Student: Our target is an HTH araC/xylS-type domain-containing protein from Paenibacillus, perhaps only one domain of it. What kind of protein is it, and where does the antibody sit?
Target: MTGQSSLRRSIEQSVVPALSARDRFRLVIRYMEDNMGEKLTRQQLAGLLFLHPSYFNRAFKQVYGMSSIQMLRTLRLRRAVQLLEESDHTLEQIAAACGFGEANYFNKVFKERAGQTPGEYRNRMNLNRSVNE
Starting design, HC (VH) then LC (VL): VH: EVQLVESGGGLVQPGGSLRLSCAASGFSIEYFPIHWVRQAPGKGLEWVASIDPFFSLTYYADSVKGRFTISADTSKNTAYLQMNSLRAEDTAVYYCARPDNPDVKRGFAYWGQGTLVTVSS VL: DIQMTQSPSSLSASVGDRVTITCRASQSIGNSLAWYQQKPGKAPKLLIYSASTLQSGVPSRFSGSRSGTDFTLTISSLQPEDFATYYCQQYGGTPIITFGQGTKVEIK

Predicted complex (target, then binder):
């Protein structure tokens, strides 16, 4: 159960030839979710499946419709939304926990995708909760 | 390969309801906004509604606000357009579409083939 | 809301002609404009996004340009397969999306 049950070890030790590309890439997604606070590179992610980065990038995009790095950014934003809704963490704490580093960069990336700042988003969700309660 | 397939169109009386489906394959709708665009016979394209399931945000054109509801079921990889209080001017081919990238600052690279809704007495 | 005024509503041209179609936005949208081609009975096909960026797989005879709030789609040498209706679309007025009325290109 210990080191051999890790997601990374499970991927490295897979000998089942019937695993689809989707099933293998879902393990990479889980790795991203579990480790998003760390710096993750295309080379590291491709290495999880023993693939060359160029092939990994093409195959990953064929399955998900976006690059692995774009997916990582998307997953970080999803975790940030969860923390904005479910906690009283500061924007600095959320940025660090999700792997954005500084709050200023987090604000920029979040606003670029969501069309509003994380603070505006949180205020809107709190008002909606009060109305629906 | 990215595909979008609309279904659920048909003939309905004014004041009636229909639910359209947009079944997605080749990507997960959890990560992409989905848009509905309609085209009345012989007319141009009109944006109807958008959903970004990622931020739980929905947007509607003024012409349908309060009557139409867009939703998504990520477990079925399908978006829906619930259309209530239908009017004759809602008669159109309904397309679902998606951008190439989840950023909202781009056009729609992928379209379904459309489903026809006819609202007539 | 941002209105898109597309002109002309239709035009006739011969194979080999240079064709231009224009859209004017009622307010600034930067480069947040796309062009689509639609043939009868088919879904629209994205040609150009960000005002001037050619979508993958689109022939180089198609080009887009911007001058302020005026946008132009150019077909440098019209081919028989370019007979279609063309639409512009703005996406700069987040979250609202607006299409032009369309331009039908007919071959003489």

Tutor: AraC/XylS-type proteins are typically transcription regulators that grip DNA through helix-turn-helix motifs. The site here is mostly helical. It mixes nonpolar residues (target M66, L77, V81, F110) with charged ones (target R78, E85, R113), so a binder needs both greasy and charged side chains. In the starting design, HC E30 and D52 form salt bridges with target R78 and R113, while HC Y31, F32, F54 and F55 pack against the surface around them. Residues are numbered sequentially along each chain, not by an antibody scheme. All structures and outcomes here are model predictions, with no experiment behind them.

Student: Start with HC L57→Q, in CDR-H2. How does a polar side chain do there?

Tutor: This design comes out far ahead in the prediction and becomes the running best. L57 only brushes target A114, Q116 and R124, and Q57 makes no lasting contact at all. Perhaps a polar residue is simply more at ease than leucine at such a loosely covered edge. Nearby, HC F54 moves off target T74 and R78 and onto V81 and F110. The contacts don't account for the size of the gain.

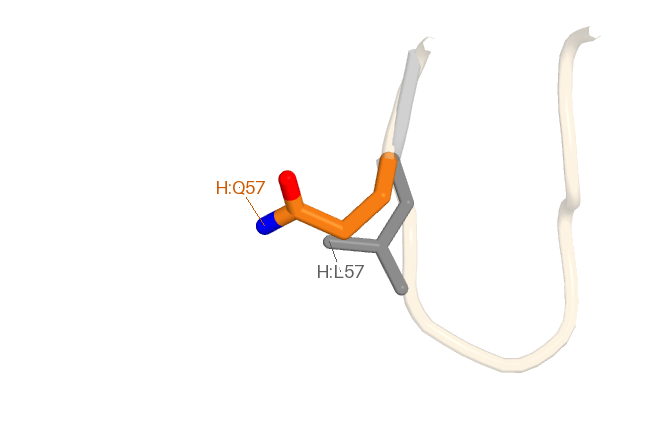
HC L57→Q, with the old side chain in gray and the new one in orange, the old binder laid onto the new pose; no target residue is close enough to be drawn. The close-ups each come from a single predicted structure, whose polar contacts are dashed; only those that persist from model to model count as bonds in the text.

Student: Next, HC D52→G, also in CDR-H2. What becomes of the salt bridge to target R113?

Tutor: It goes, and the design is far inferior by the score, so the running best stays. Glycine has no side chain and so no negative charge to offer the arginine. The model can no longer place the binder reliably, which suggests that this charge pair matters a great deal to the predicted complex.

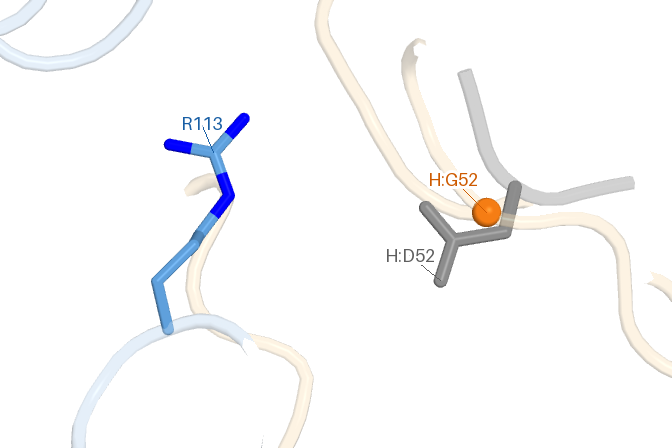
HC D52→G beside target R113.

Student: And HC F54→V? In the running best, F54 packs on target L77, V81, F110 and R113.

Tutor: Far superior by the score, this design is the new running best. V54 still packs on target L77 and R113, and adds R78, but gives up V81 and F110. HC F55 now packs on V81, so the smaller side chain may leave its neighbor more room. HC Y31 also shifts, gaining target T74 and a hydrogen bond from its backbone to R113 while leaving M66 and R78.

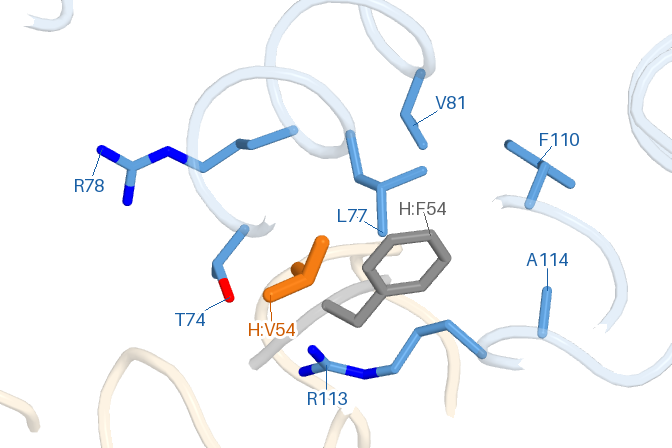
HC F54→V among target T74, L77, R78, V81, F110, R113 and A114.

Student: Let's move to CDR-H3, with HC K105→R. The charge is the same, but the side chain differs.

Tutor: The prediction puts this design level with the running best, which stays. The backbone-to-backbone hydrogen bond with target E112 survives, and R105 also packs on E112, R113, A114 and G115. Elsewhere, HC E30 loses its salt bridge with R78, and Y31 loses T74 and its backbone bond to R113. The new contacts may just be offset by those losses.

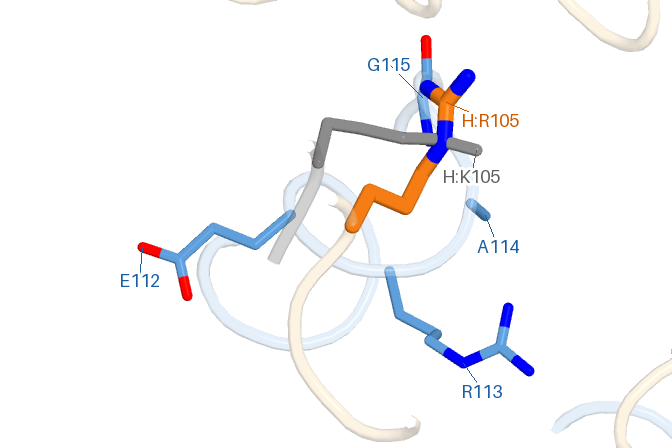
HC K105→R near target E112, R113, A114 and G115.

Student: What about the light chain, with LC S32→Y in CDR-L1?

Tutor: There is no real change by the score, and the running best is kept. Neither S32 nor Y32 has a lasting contact with the target, so even a large aromatic ring seems to find nothing to lean on from here.

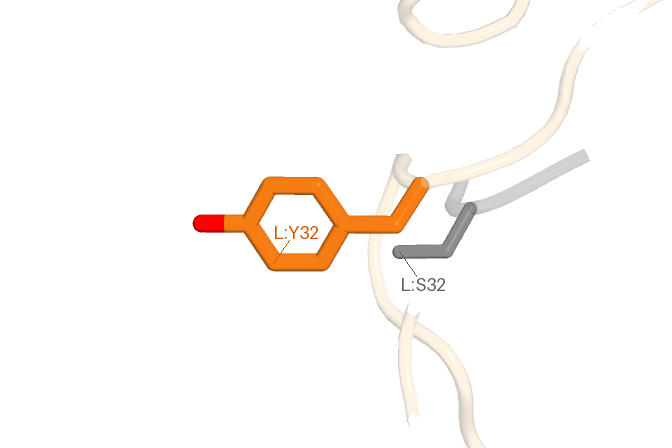
LC S32→Y, with no target residue close enough to be drawn.

Student: Back to CDR-H3: HC V104→T. The two side chains are close in size, but threonine is more polar.

Tutor: The design comes out behind in the prediction and isn't carried forward. V104 packs on target E112, whereas T104 only grazes E112 and R113. The weaker contact may contribute, but it is a small change, and HC Y31 and P102 both gain packing on M66. The contacts leave the cause open.

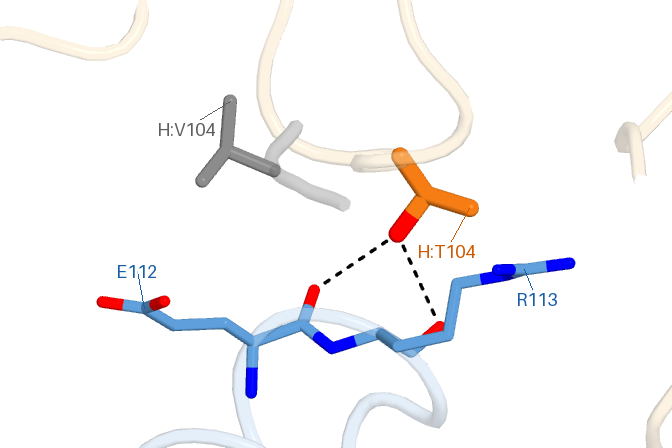
HC V104→T, the old binder laid onto the new pose, near target E112 and R113.

Student: HC Y31→V swaps an aromatic residue in CDR-H1 for a small nonpolar one. Does the site mind?

Tutor: Very much: the design falls far behind in the prediction, and the running best stands. V31 still packs on target M71 and T74, and picks up M66, but the backbone hydrogen bond to R113 is gone. HC E30 also loses its salt bridge with R78, keeping only a backbone bond to it. HC Q57 comes away from Y121, and LC T94 from G115. Valine lacks tyrosine's broad ring, which may be what holds this region together.

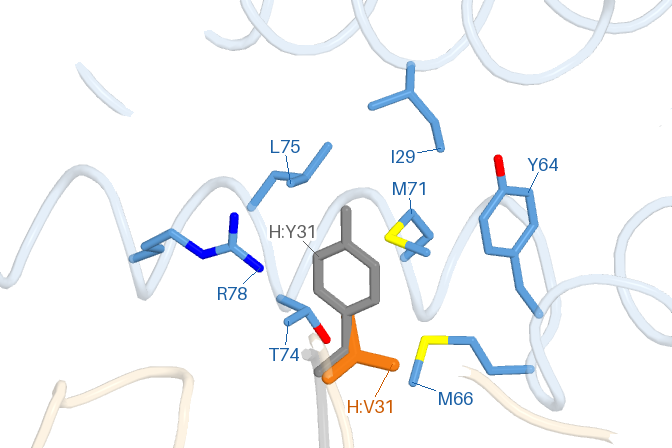
HC Y31→V among target I29, Y64, M66, M71, T74, L75 and R78.

Student: At the start of CDR-H1, HC F27→G removes a whole side chain. What follows?

Tutor: That design is inferior by the score and is dropped. The direct change is small: F27 lightly touches target V63, Y64 and G65, and G27 keeps only a light touch on the first two. Glycine is more flexible, so the loop may be less well held, but the contacts can't confirm it.

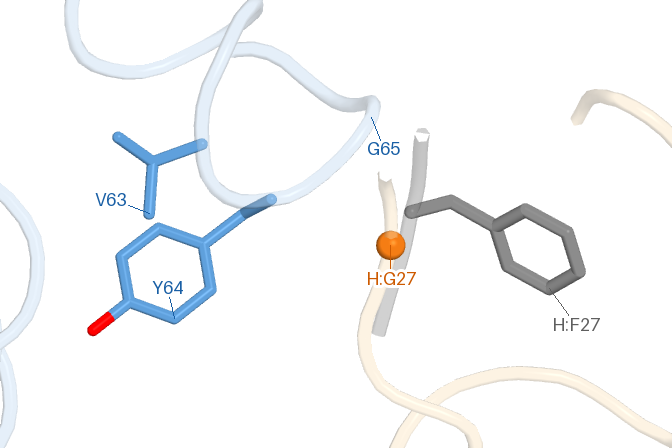
HC F27→G near target V63, Y64 and G65.

Student: Now HC Q57→Y. In the running best, Q57 packs on target Y121.

Tutor: By the score the two are about equal, so Q57 stays. Y57 turns to target R124 and N128, packing on both and hydrogen bonding to N128. HC S56 gains hydrogen bonds to E85 and, through its backbone, to Y121, but V54 loses its packing on R113. One set of contacts seems to replace another.

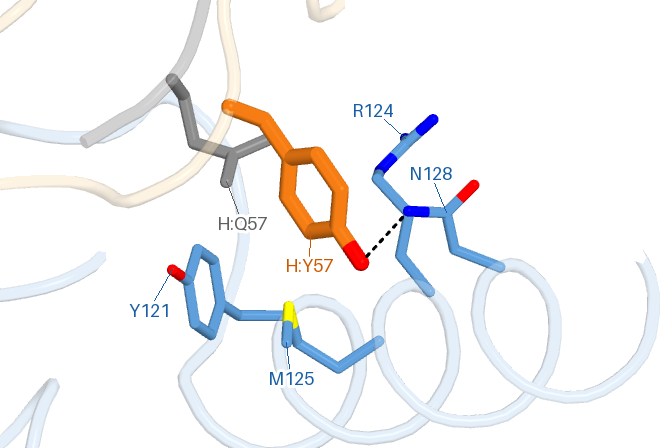
HC Q57→Y near target Y121, R124, M125 and N128.

Student: HC F55→N puts a small polar side chain in the middle of CDR-H2. How does it fare?

Tutor: It is far inferior by the score, and the running best holds. F55 packs on target V81, F110, R113, A114 and Y121, and its backbone hydrogen bonds to Y121. N55 keeps only V81. HC Y31 loses its backbone bond to R113, Q57 its packing on Y121, and N101 its hydrogen bond to Q70. Asparagine is probably too polar and too short to cover this nonpolar patch.

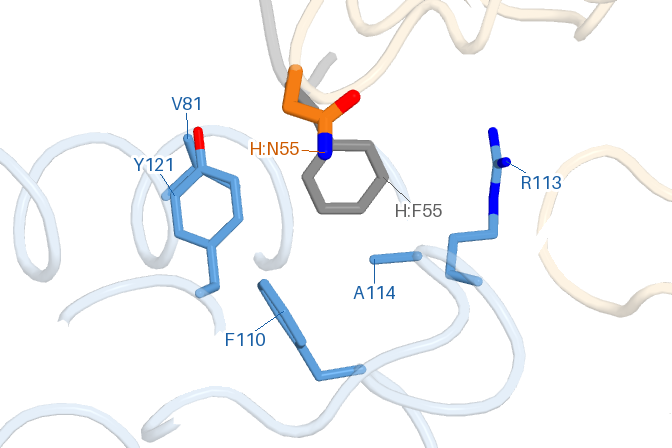
HC F55→N among target V81, F110, R113, A114 and Y121.

Student: Further along CDR-H2 there is HC Y59→N. Does that ring matter?

Tutor: Not noticeably: the design matches the running best, which is retained. Y59 makes only faint contact with target Q116 and R124, and N59 makes none that lasts. With so little resting on this side chain, there is probably little to lose.

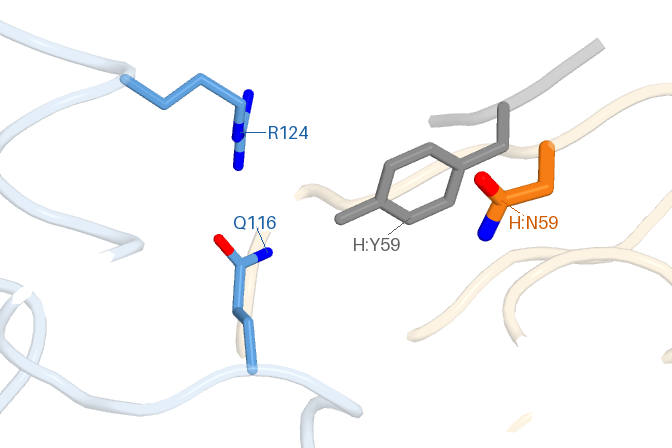
HC Y59→N near target Q116 and R124.

Student: HC F32→Y adds a single hydroxyl in CDR-H1. Does it help or hurt?

Tutor: This one comes out behind in the prediction, so F32 stays. Y32 still packs on target G65 and M66, and its side chain even hydrogen bonds to their backbone. Yet HC Y31 loses T74 and its backbone bond to R113, and V54 loses R78. Fitting in the extra polar group may disturb the neighbors by more than the new bonds repay.

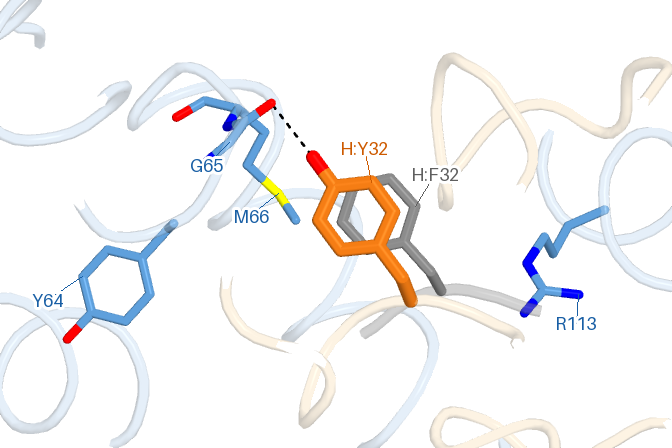
HC F32→Y near target Y64, G65, M66 and R113.

Student: HC D103→G removes an acid in CDR-H3 that forms a salt bridge with target R73. Is this D52 over again?

Tutor: No, this design is on a par with the running best, though it doesn't replace it. The salt bridge and packing on R73 vanish, leaving a hydrogen bond from the G103 backbone to R73. HC E30 also loses its salt bridge with R78, while Y31 trades T74 and its backbone bond to R113 for I29, M66 and L75. The contacts don't explain why so much loss costs so little, but a salt bridge evidently isn't always decisive in the prediction.

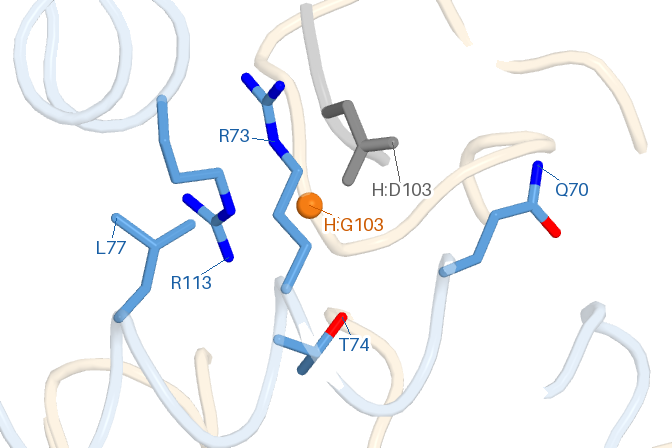
HC D103→G near target Q70, R73, T74, L77 and R113.

Student: Return to position 55, this time with HC F55→M. It is still nonpolar, but no longer aromatic.

Tutor: The design comes out ahead in the prediction and is now the running best. M55 packs on target L77, V81, F110 and R113 and keeps the backbone hydrogen bond to Y121, though it gives up packing on A114 and Y121. HC Q57 takes up A114, packing on it and hydrogen bonding to its backbone. Methionine's flexible, nonpolar chain may suit this patch better than a rigid ring.

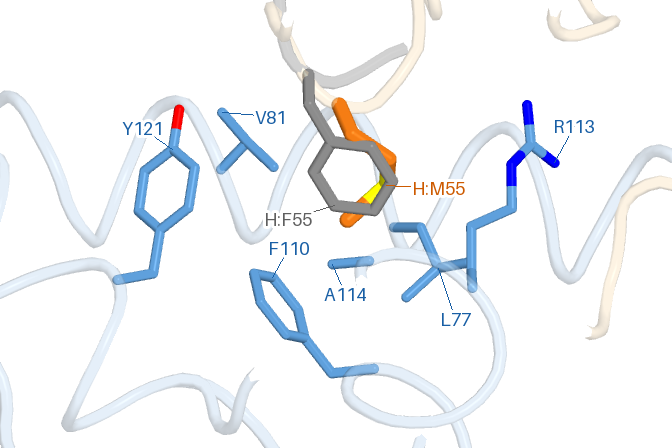
HC F55→M among target L77, V81, F110, R113, A114 and Y121.

Student: Next door is HC S56→R. Could a positive charge use target E85?

Tutor: It does, yet the score hardly moves, and S56 remains. S56 only skims target V81, E85 and Y121, while R56 packs on the first two and forms a salt bridge with E85. HC K105 gains a hydrogen bond to the backbone of R113, but LC T94 loses G115. Holding a long, flexible arginine in place may cost about what the new charge pair returns.

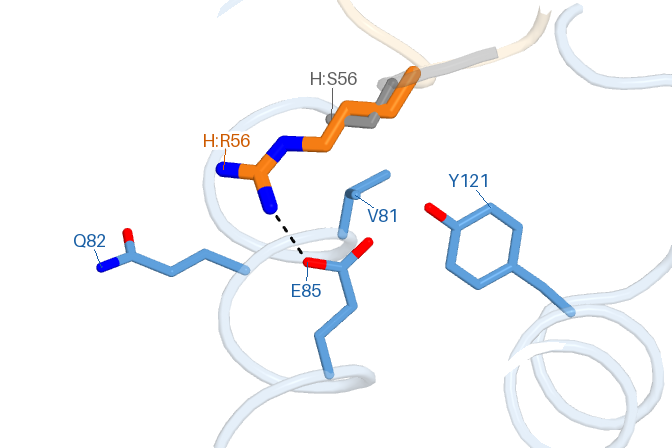
HC S56→R near target V81, Q82, E85 and Y121.

Student: And the opposite charge at that position, HC S56→D?

Tutor: That design is far behind in the prediction, and the running best is unchanged. D56 brings a negative charge close to target E85, which is also negative, and the two should repel. HC Q57 loses both its contacts with A114, and Y31 its backbone bond to R113, although Y31 and P102 gain packing on M66.

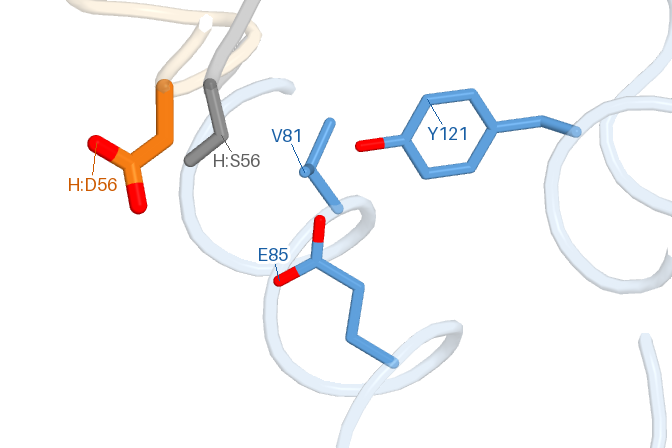
HC S56→D near target V81, E85 and Y121.

Student: Position 104 again, with HC V104→K. Threonine fell behind there. Does lysine?

Tutor: No, it scores about the same as the running best, and V104 is kept. K104 only lightly touches target E112, much as threonine did, so losing valine's packing can't be the whole story. Lysine's positive charge near E112 may compensate, and HC D103 gains a salt bridge with R113.

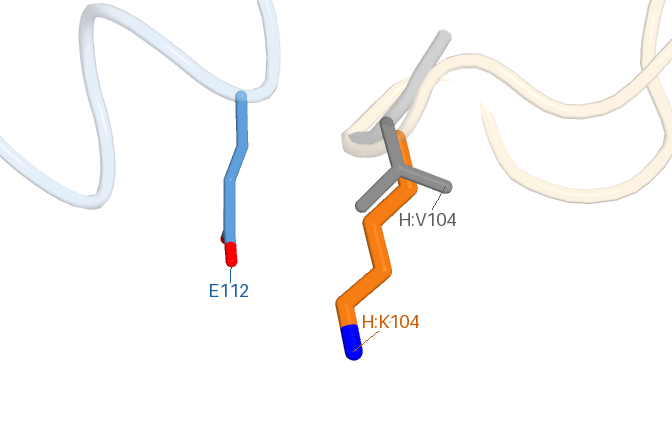
HC V104→K near target E112.

Student: So which design is the overall best?

Tutor: It is the one carrying three HC mutations, L57→Q, F54→V and F55→M, and it is far superior to the starting design by the score. The model is confident of the pose, but whether it really binds is unknown.
Final design, HC then LC: VH: EVQLVESGGGLVQPGGSLRLSCAASGFSIEYFPIHWVRQAPGKGLEWVASIDPVMSQTYYADSVKGRFTISADTSKNTAYLQMNSLRAEDTAVYYCARPDNPDVKRGFAYWGQGTLVTVSS VL: DIQMTQSPSSLSASVGDRVTITCRASQSIGNSLAWYQQKPGKAPKLLIYSASTLQSGVPSRFSGSRSGTDFTLTISSLQPEDFATYYCQQYGGTPIITFGQGTKVEIK

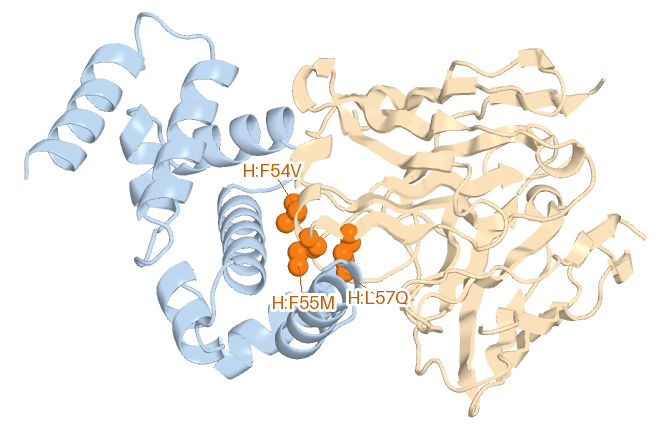
The whole final complex, with the target in pale blue, the binder in pale orange and the side chains that differ from the start as orange spheres.

Student: What does this target want from a binder, then?

Tutor: The predictions favor a heavy chain that does most of the work. Keep an acid at HC 52 for target R113; glycine, the only alternative tried, fares very badly. At HC 55, facing target V81 and F110, use a sizeable nonpolar side chain: methionine scores above phenylalanine, and asparagine far below. Beside it, at HC 54, compact valine beats phenylalanine.

In CDR-H1, the predictions favor tyrosine over valine at HC 31, phenylalanine over tyrosine at HC 32, and phenylalanine over glycine at HC 27. HC 57 prefers glutamine to leucine, and tyrosine does as well as glutamine. Avoid a negative charge at HC 56, near target E85; serine and arginine score alike.

Other positions are more forgiving. HC 104 accepts valine or lysine but not threonine, for reasons that stay unclear. The single changes tried at HC 59, 103 and 105 and at LC 32 barely matter. HC E30 pairs with target R78 in the final design, but it was never mutated, so its own worth is untested.